Shaping a nanobody against a DUF6878 protein

The surface this nanobody covers combines a helical stretch near the target's N-terminus with loops and strand residues from later in the chain. The target is a DUF6878 domain-containing protein from Planctomycetia, possibly just one domain of it.

Target sequence: MTDSDSAADWMTAYQERLERERTEARQAMGKACDALDELGVTAVRIEYDGYGDSGAVEGVTATGPAGDVAIPADLREELISAAERLLPDGWENNTGAFGELVLDVAHRRLTREHNWRVETSEYDEEVWEL

Starting nanobody: QVQLVESGGGLVQAGGSLRLSCAASGSVYINSSVGWYRQAPGKQRELVAAIFSDDTKKYADSVKGRFTLSRDNAKNTVYLQMNSLKPEDTAVYYCNVFEDSNYWGQGTQVTVSS

A model of the two together, with the target as the first chain:
């Protein structure tokens, strides 16, 4: 909020809230690394897909040196919640987007690989001699 | 390369209309939240109108009923229709797109003569 004579800056308030949520989500991912490391997990892949104003995390895969590692349901839910807060604003709208978040547990590095879907058109023509 | 380009500014008599465009290119998409700001000489930049990712629209009291936001997703463009323009609407108008971070255009001058 600005001073008493100004209109509220709704965009700034909105953006600040989203940035706070993203900061908290990144911190949650960092905290999750401790629990994941104890389970022998070295990487987590969190896949998402959205289209037509609807989208979801579609998969969470945790892996270690010997392959897939099962993780507790509450940890999975924490990872999903954090991942959702790290997606771009409006990602699922219209033609939407898809991608994955990859958490490198050992290096505490999170990478988002994101793809916006775009509409294109292709020209075609037919000519008939009558 | 990410770019926001405002257009549609110019000189208009009081009571006239202008339509501003904010065209986004590169990896910036207007699916997200878009704000129109203006800055008159010697004044702070102020938010005039905003459209959020859920299509909710908000307007500053000074422009409510006169300005209308719309978005054209196919052209990746947001419009600000400005009707019943007043000399106090004279300013440089900027669009702002918030996605992962803030993107700003270079601005377009609107001058309303009495």
């Amino acid at each position: 909020m600005t001073d008493s004579d100004s209109a509220a800056d709704w965009m700034t308030a909105y953006q600040e809230r989203l940035e706070r949520e993203r900061t908290e989500a990144r911190q949650a991912m960092g905290k999750a690394c401790d629990a994941l490391d104890e389970l022998g997990v070295t990487a987590v892949r969190i896949e998402y897909d959205g289209y037509g104003d609807s989208g979801a995390v579609e998969g969470v895969t945790a892996t270690g040196p010997a392959g897939d590692v099962a993780i507790p349901a509450d940890l999975r839910e924490e990872l999903i919640s954090a991942a959702e807060r790290l997606l771009p604003d409006g990602w699922e709208n219209n033609t939407g987007a898809f991608g994955e978040l990859v958490l490198d547990v050992a290096h505490r590095r999170l990478t988002r690989e994101h793809n916006w879907r775009v509409e294109t058109s292709e020209y075609d023509e037919e000519v008939w001699e009558l | 390369q990410v770019q926001l380009v405002e257009s549609g500014g110019g000189l208009v008599q009081a009571g006239g209309s202008l339509r501003l465009s904010c065209a986004a290119s590169g990896s910036v998409y207007i699916n997200s939240s878009v704000g129109w700001y203006r800055q008159a000489p010697g004044k702070q930049r102020e938010l005039v109108a905003a459209i959020f990712s859920d299509d909710t629209k908000k307007y500053a009291d000074s422009v409510k009923g006169r300005f209308t936001l719309s978005r054209d997703n196919a052209k990746n463009t947001v419009y600000l229709q400005m009707n019943s323009l007043k000399p106090e609407d004279t300013a440089v108008y900027y669009c702002n797109v918030f996605e992962d971070s803030n993107y700003w255009g270079q601005g377009t001058q609107v001058t309303v003569s009495s």

All structures and outcomes here are computed, and no affinity has been measured. Numbering runs sequentially along each chain, without an antibody scheme. Replacements are always in the binder, and each mutant is compared with the parent, the best design so far.

Problem: How does K58F+D100Y+N102T, spanning CDR2 and CDR3, affect the starting design?

Solution: It is a predicted loss, and the parent stays. In the parent, K58 lies against the target's W10, D100 forms a salt bridge with its R112, and N102 hydrogen-bonds to its Q15. Tyrosine cannot keep that charge pairing, but the mutant has no reliable pose to show which replacement matters.

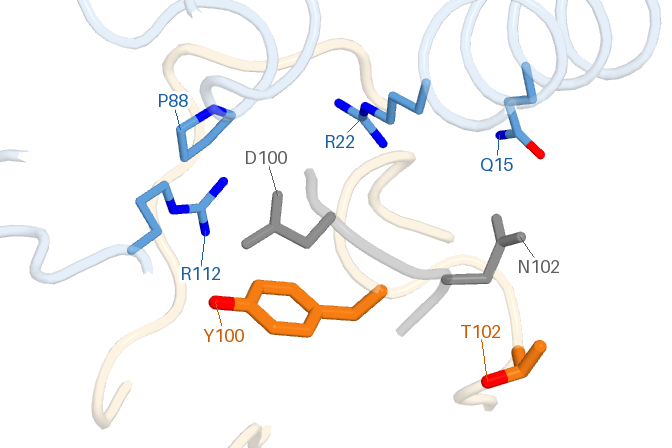
D100Y and N102T laid onto the parent's pose near target Q15, R22, P88 and R112, with old side chains gray, new ones orange and target residues blue. In every panel, a dashed line is a polar contact in that particular model; the text goes by what most predictions agree on, which may be fewer bonds.

Problem: What follows from N31T+Y59W, in CDR1 and CDR2?

Solution: The mutant is predicted to bind more tightly and becomes the parent. N31 hydrogen-bonded to the target's N93 and N94 and rested on its W116. The compact T31 instead packs against N93 and bonds to it through the binder's backbone. Position 59 only grazes target W10 either way, so threonine's fit is a plausible cause, though not an isolated one.

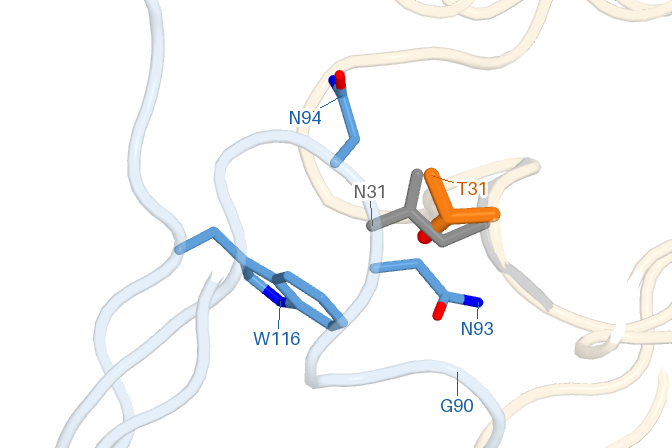
N31T beside target G90, N93, N94 and W116.

Problem: What happens with S32K+F52M+S101G, one replacement in each CDR?

Solution: A large predicted loss leaves the parent in place. S32 sits against the target's D89, F52 covers its W10, M11 and Y14, and S101 has no lasting contact. Lysine might seem a natural partner for aspartate, but it may be too long here. No dependable pose emerges to check this.

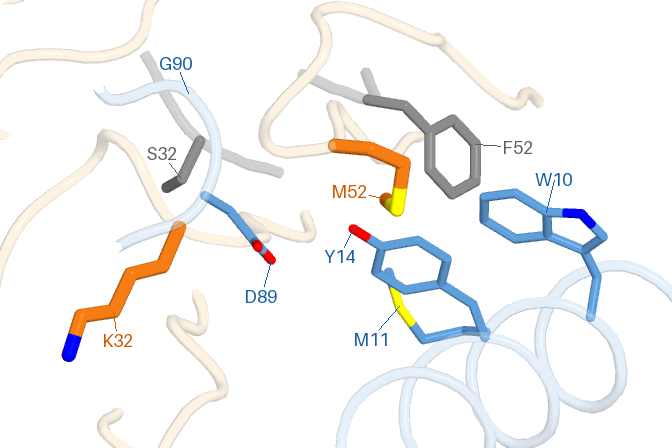
F52M and S32K with target W10, M11, Y14, D89 and G90.

Problem: How does V34I+K58R, in CDR1 and CDR2, fare?

Solution: By the model it is less likely to bind, and it is set aside. V34 only brushes the target's M11, while K58 rests on its W10. Both replacements are conservative, and the contacts do not explain why the pose becomes uncertain.

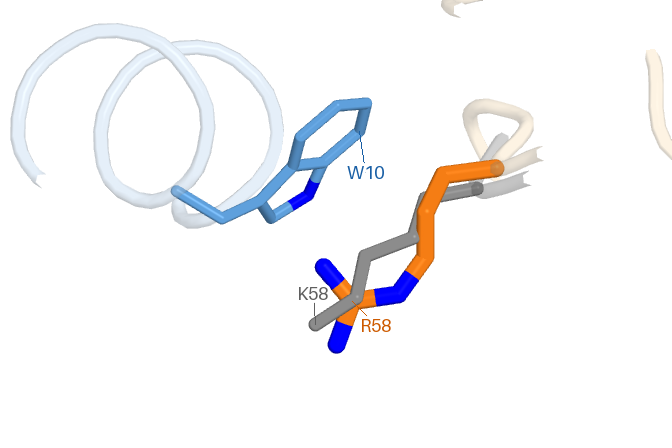
K58R next to target W10.

Problem: What does S33A+F52N do in the same two loops?

Solution: The pair is predicted to be damaging and is not kept. Alanine lacks the hydroxyl with which S33 bonds to the target's Y14 and D89, and asparagine offers less surface than F52 to its W10, M11 and Y14. Losing both may be too much for this parent, although the mutant cannot be placed reliably.

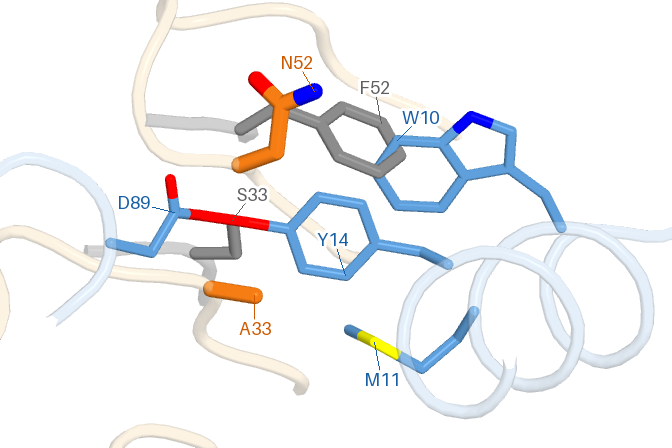
S33A and F52N with target W10, M11, Y14 and D89.

Problem: What comes of Y29R+I51V+F52N, also in CDR1 and CDR2?

Solution: This is a predicted gain and the new parent. R29 lies on the target's W116 as tyrosine did, a setting that suits arginine's flat, charged tip. N52 keeps target W10 and Y14 but gives up M11, and V51 now skims W10 and M11.

Elsewhere, T31 gains a hydrogen bond to the target's G90 backbone, S53 settles against its D89 and T56 against its W10. L47 leaves target W10 and M11, and S33 loses its bond to Y14. The interface seems to reseat, and evidently does not require a ring at 52.

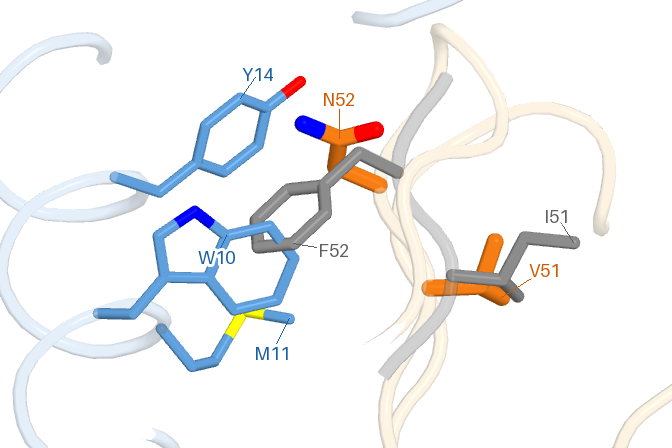
F52N and I51V with target W10, M11 and Y14.

Problem: What is the effect of S32Y+S53R+N96P, across all three CDRs?

Solution: The mutant is far less likely to bind, by the model, so the parent stands. S32 and S53 both nestle against the target's D89, and S53 hydrogen-bonds to D89, Y14 and N93. Bulky replacements may crowd this site, while proline could distort CDR3 at a position that barely reaches target Q15. No trustworthy pose distinguishes these causes.

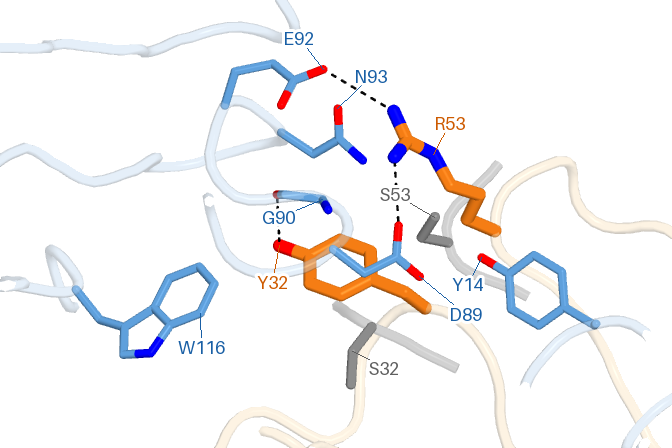
S53R and S32Y among target Y14, D89, G90, E92, N93 and W116.

Problem: How does S27I+S32H+S53N+E99I, again touching every CDR, compare?

Solution: It is predicted to bind much more weakly and is dropped. S27 and E99 use their backbones to bond to the target's W116 and R22 respectively, which isoleucine could do in principle. Suspicion falls more on enlarging both serines beside target D89, but there is no credible pose to confirm it.

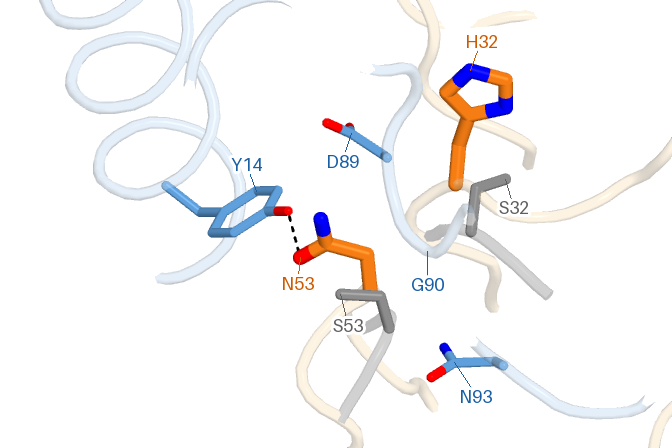
S53N and S32H near target Y14, D89, G90 and N93.

Problem: What results from combining S33A+V34I+K58R in CDR1 and CDR2?

Solution: The combination is predicted to be advantageous and is carried forward. A33 retains serine's packing on the target's M11 and Y14 and its backbone bond to D89. The hydroxyl had already lost its partners, so a methyl group plausibly suffices. I34 still just grazes target M11, and R58, like lysine, covers A7 and W10. S53 adds a backbone bond to target Y14, and E99 reaches W116.

Each replacement appeared earlier in a losing mutant, so their value seems to depend on the surrounding sequence.

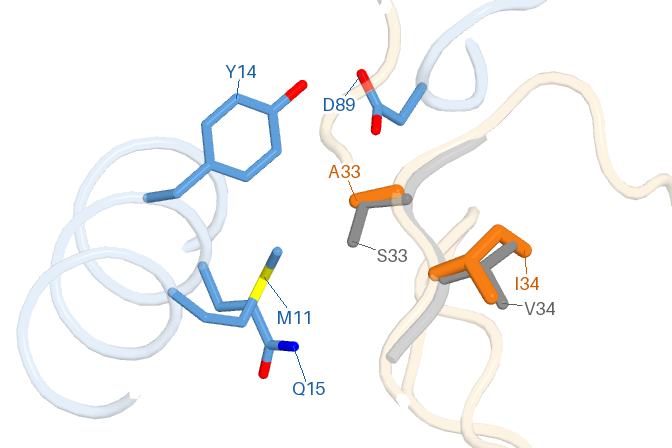
S33A and V34I with target M11, Y14, Q15 and D89.

Problem: What does the model make of S32F+D100L, in CDR1 and CDR3?

Solution: The predicted loss is large, and the parent is retained. Phenylalanine puts a ring where S32 meets the target's D89, and leucine removes D100's charge pairing with its R112. The pose is unresolved, but every mutant enlarging position 32 has fared badly, which suggests limited room.

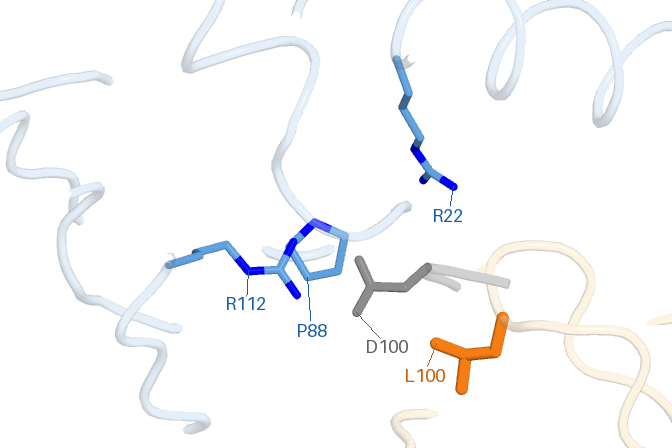
D100L laid onto the parent's pose near target R22, P88 and R112.

Problem: How does I34D+A50K, in CDR1 and CDR2, turn out?

Solution: It is predicted to be severely damaging and goes no further. A50 fits against the target's W10 and M11, a nonpolar patch probably ill suited to a long, charged lysine. I34 hardly meets the target, so aspartate there may instead upset the nanobody's own packing. Both ideas are inferences, with no firm pose behind them.

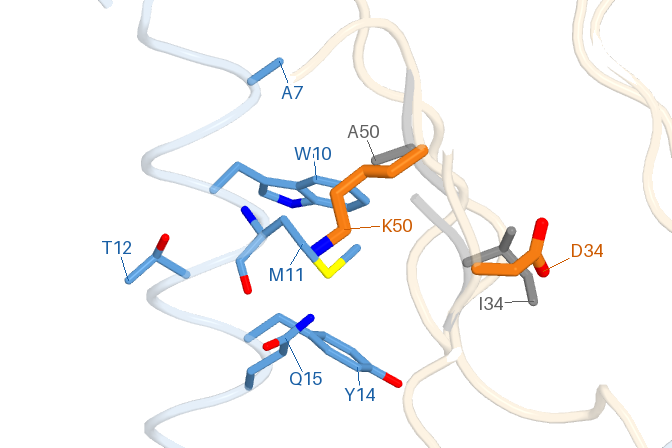
A50K and I34D laid onto the parent's pose by target A7, W10, M11, T12, Y14 and Q15.

Problem: What happens with S27R+V28I+E99S, in CDR1 and CDR3?

Solution: The model predicts weaker binding, so the parent is unchanged. R27 keeps the backbone bond to the target's W116, and position 28 still has no steady contact. S99 holds on to target R22 but loses glutamate's packing on P88 and W116 and the backbone bond to D89. D100 also lets go of target R22, and N102 of Q15, suggesting a looser CDR3.

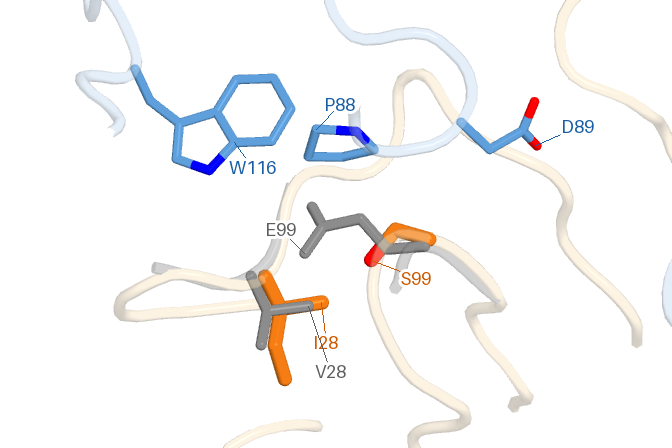
E99S and V28I with target P88, D89 and W116.

Problem: And S27R+V28I+D54S+E99S, which adds a CDR2 replacement to that set?

Solution: This mutant is more likely to bind than the parent, by the model, and takes its place. S99 now keeps its backbone bonds to both target R22 and D89, although D100's salt bridge to R112 and N102's bond to Q15 are lost.

D54S alone separates this mutant from the previous one, so it earns the credit in this background. Neither residue at 54 touches the target steadily. Removing a negative charge may ease the approach to an acidic target, but the contacts do not establish that.

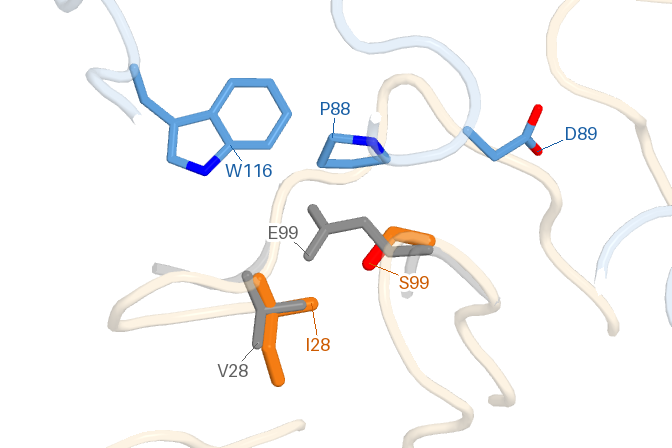
E99S and V28I, in the mutant carrying D54S, with target P88, D89 and W116.

Problem: What does R27S+R29Y+T31N+R58K do by restoring starting residues in CDR1 and CDR2?

Solution: It brings a large predicted loss, and the parent remains. S27 no longer bonds to the target's W116, N31 lacks threonine's bond to its G90 backbone, and S99 loses its bond to D89. Y29 and K58 keep the same partners as the arginines. The missing hydrogen bonds may be responsible, as may the reduced positive charge.

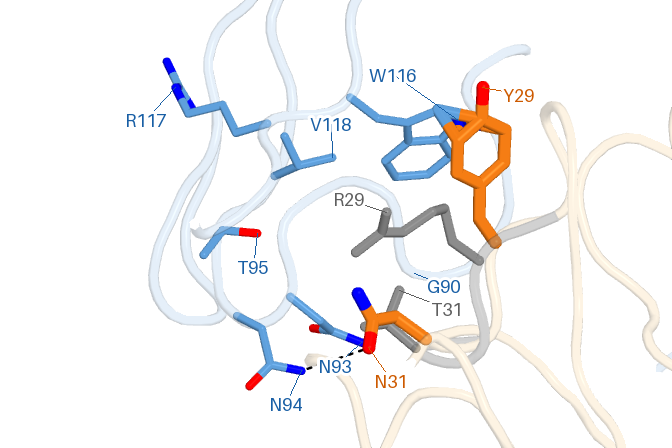
T31N and R29Y with target G90, N93, N94, T95, W116, R117 and V118.

Problem: How does R29K+A33V+N52V+W59I, in the same loops, fare?

Solution: Much weaker binding is predicted, and the mutant is discarded. R29 rests on the target's W116, A33 on its M11 and Y14, and N52 on its W10 and Y14, while W59 only skims its A7. Branched valines may fit poorly against the helix, but without a convincing pose no single replacement can be blamed.

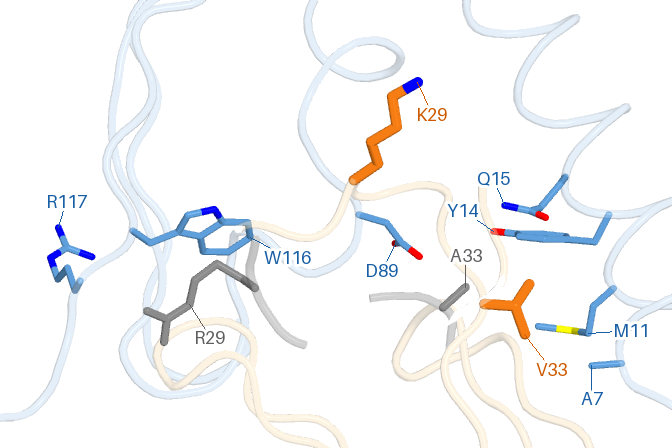
A33V and R29K with target A7, M11, Y14, Q15, D89, W116 and R117.

Problem: What is the outcome of N96L+F98L in CDR3?

Solution: The pair is a predicted loss and is not adopted. L96 cannot make asparagine's hydrogen bond to the target's Q15. L98 keeps target Q15 and L18 but trades E19 for M11 and Y14, while A33 loses M11 and S53 its packing on D89. D100 regains its salt bridge to target R112, but R27 comes near that same positive charge. The new nonpolar contacts apparently do not repay these costs.

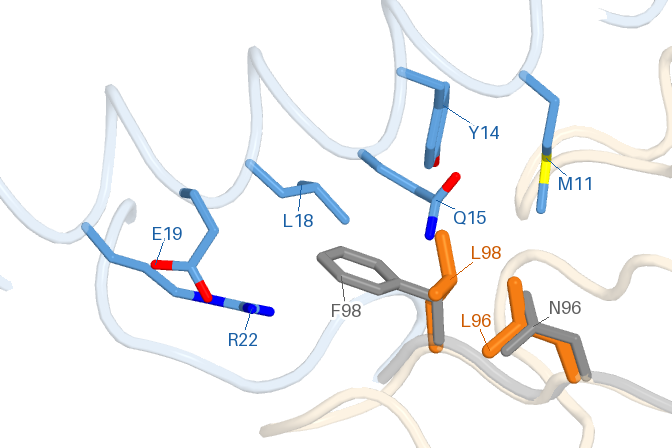
F98L and N96L along target M11, Y14, Q15, L18, E19 and R22.

The best design overall is the parent created by S27R+V28I+D54S+E99S, which also carries N31T+Y59W, Y29R+I51V+F52N and S33A+V34I+K58R. It has a confidently modelled interface and is predicted to bind far more tightly than the start.

Final nanobody: QVQLVESGGGLVQAGGSLRLSCAASGRIRITSAIGWYRQAPGKQRELVAAVNSSDTKRWADSVKGRFTLSRDNAKNTVYLQMNSLKPEDTAVYYCNVFSDSNYWGQGTQVTVSS

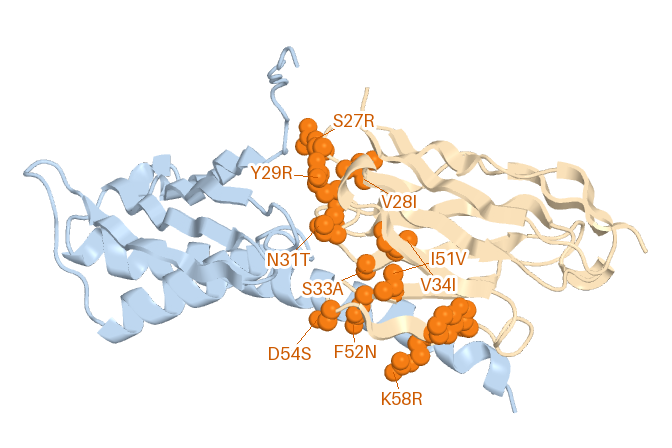
The final complex, with the target pale blue, the binder pale orange and side chains that differ from the start as orange spheres.

On the target's helical face, the predictions favor small binder residues, A33 and A50, against the patch of W10, M11 and Y14, with N52, T56 and R58 around W10. Further along, binder N96 supplies a polar partner for target Q15, and F98 an aromatic surface for Q15, L18 and E19.

At the target's D89 loop, they favor compact hydroxyl-bearing residues, T31, S32 and S53, supported by backbone bonds from A33 and S99. Binder R27 and R29 engage target W116, and serine is preferred to aspartate at 54, whereas the salt bridge to target R112 appears dispensable.

The predictions argue against bulk at binder positions 32 and 53, charge at 34 and 50, and leucines at 96 and 98. These warnings rest on combined replacements, and a replacement that accompanies a predicted loss in one parent can be part of a gain in another.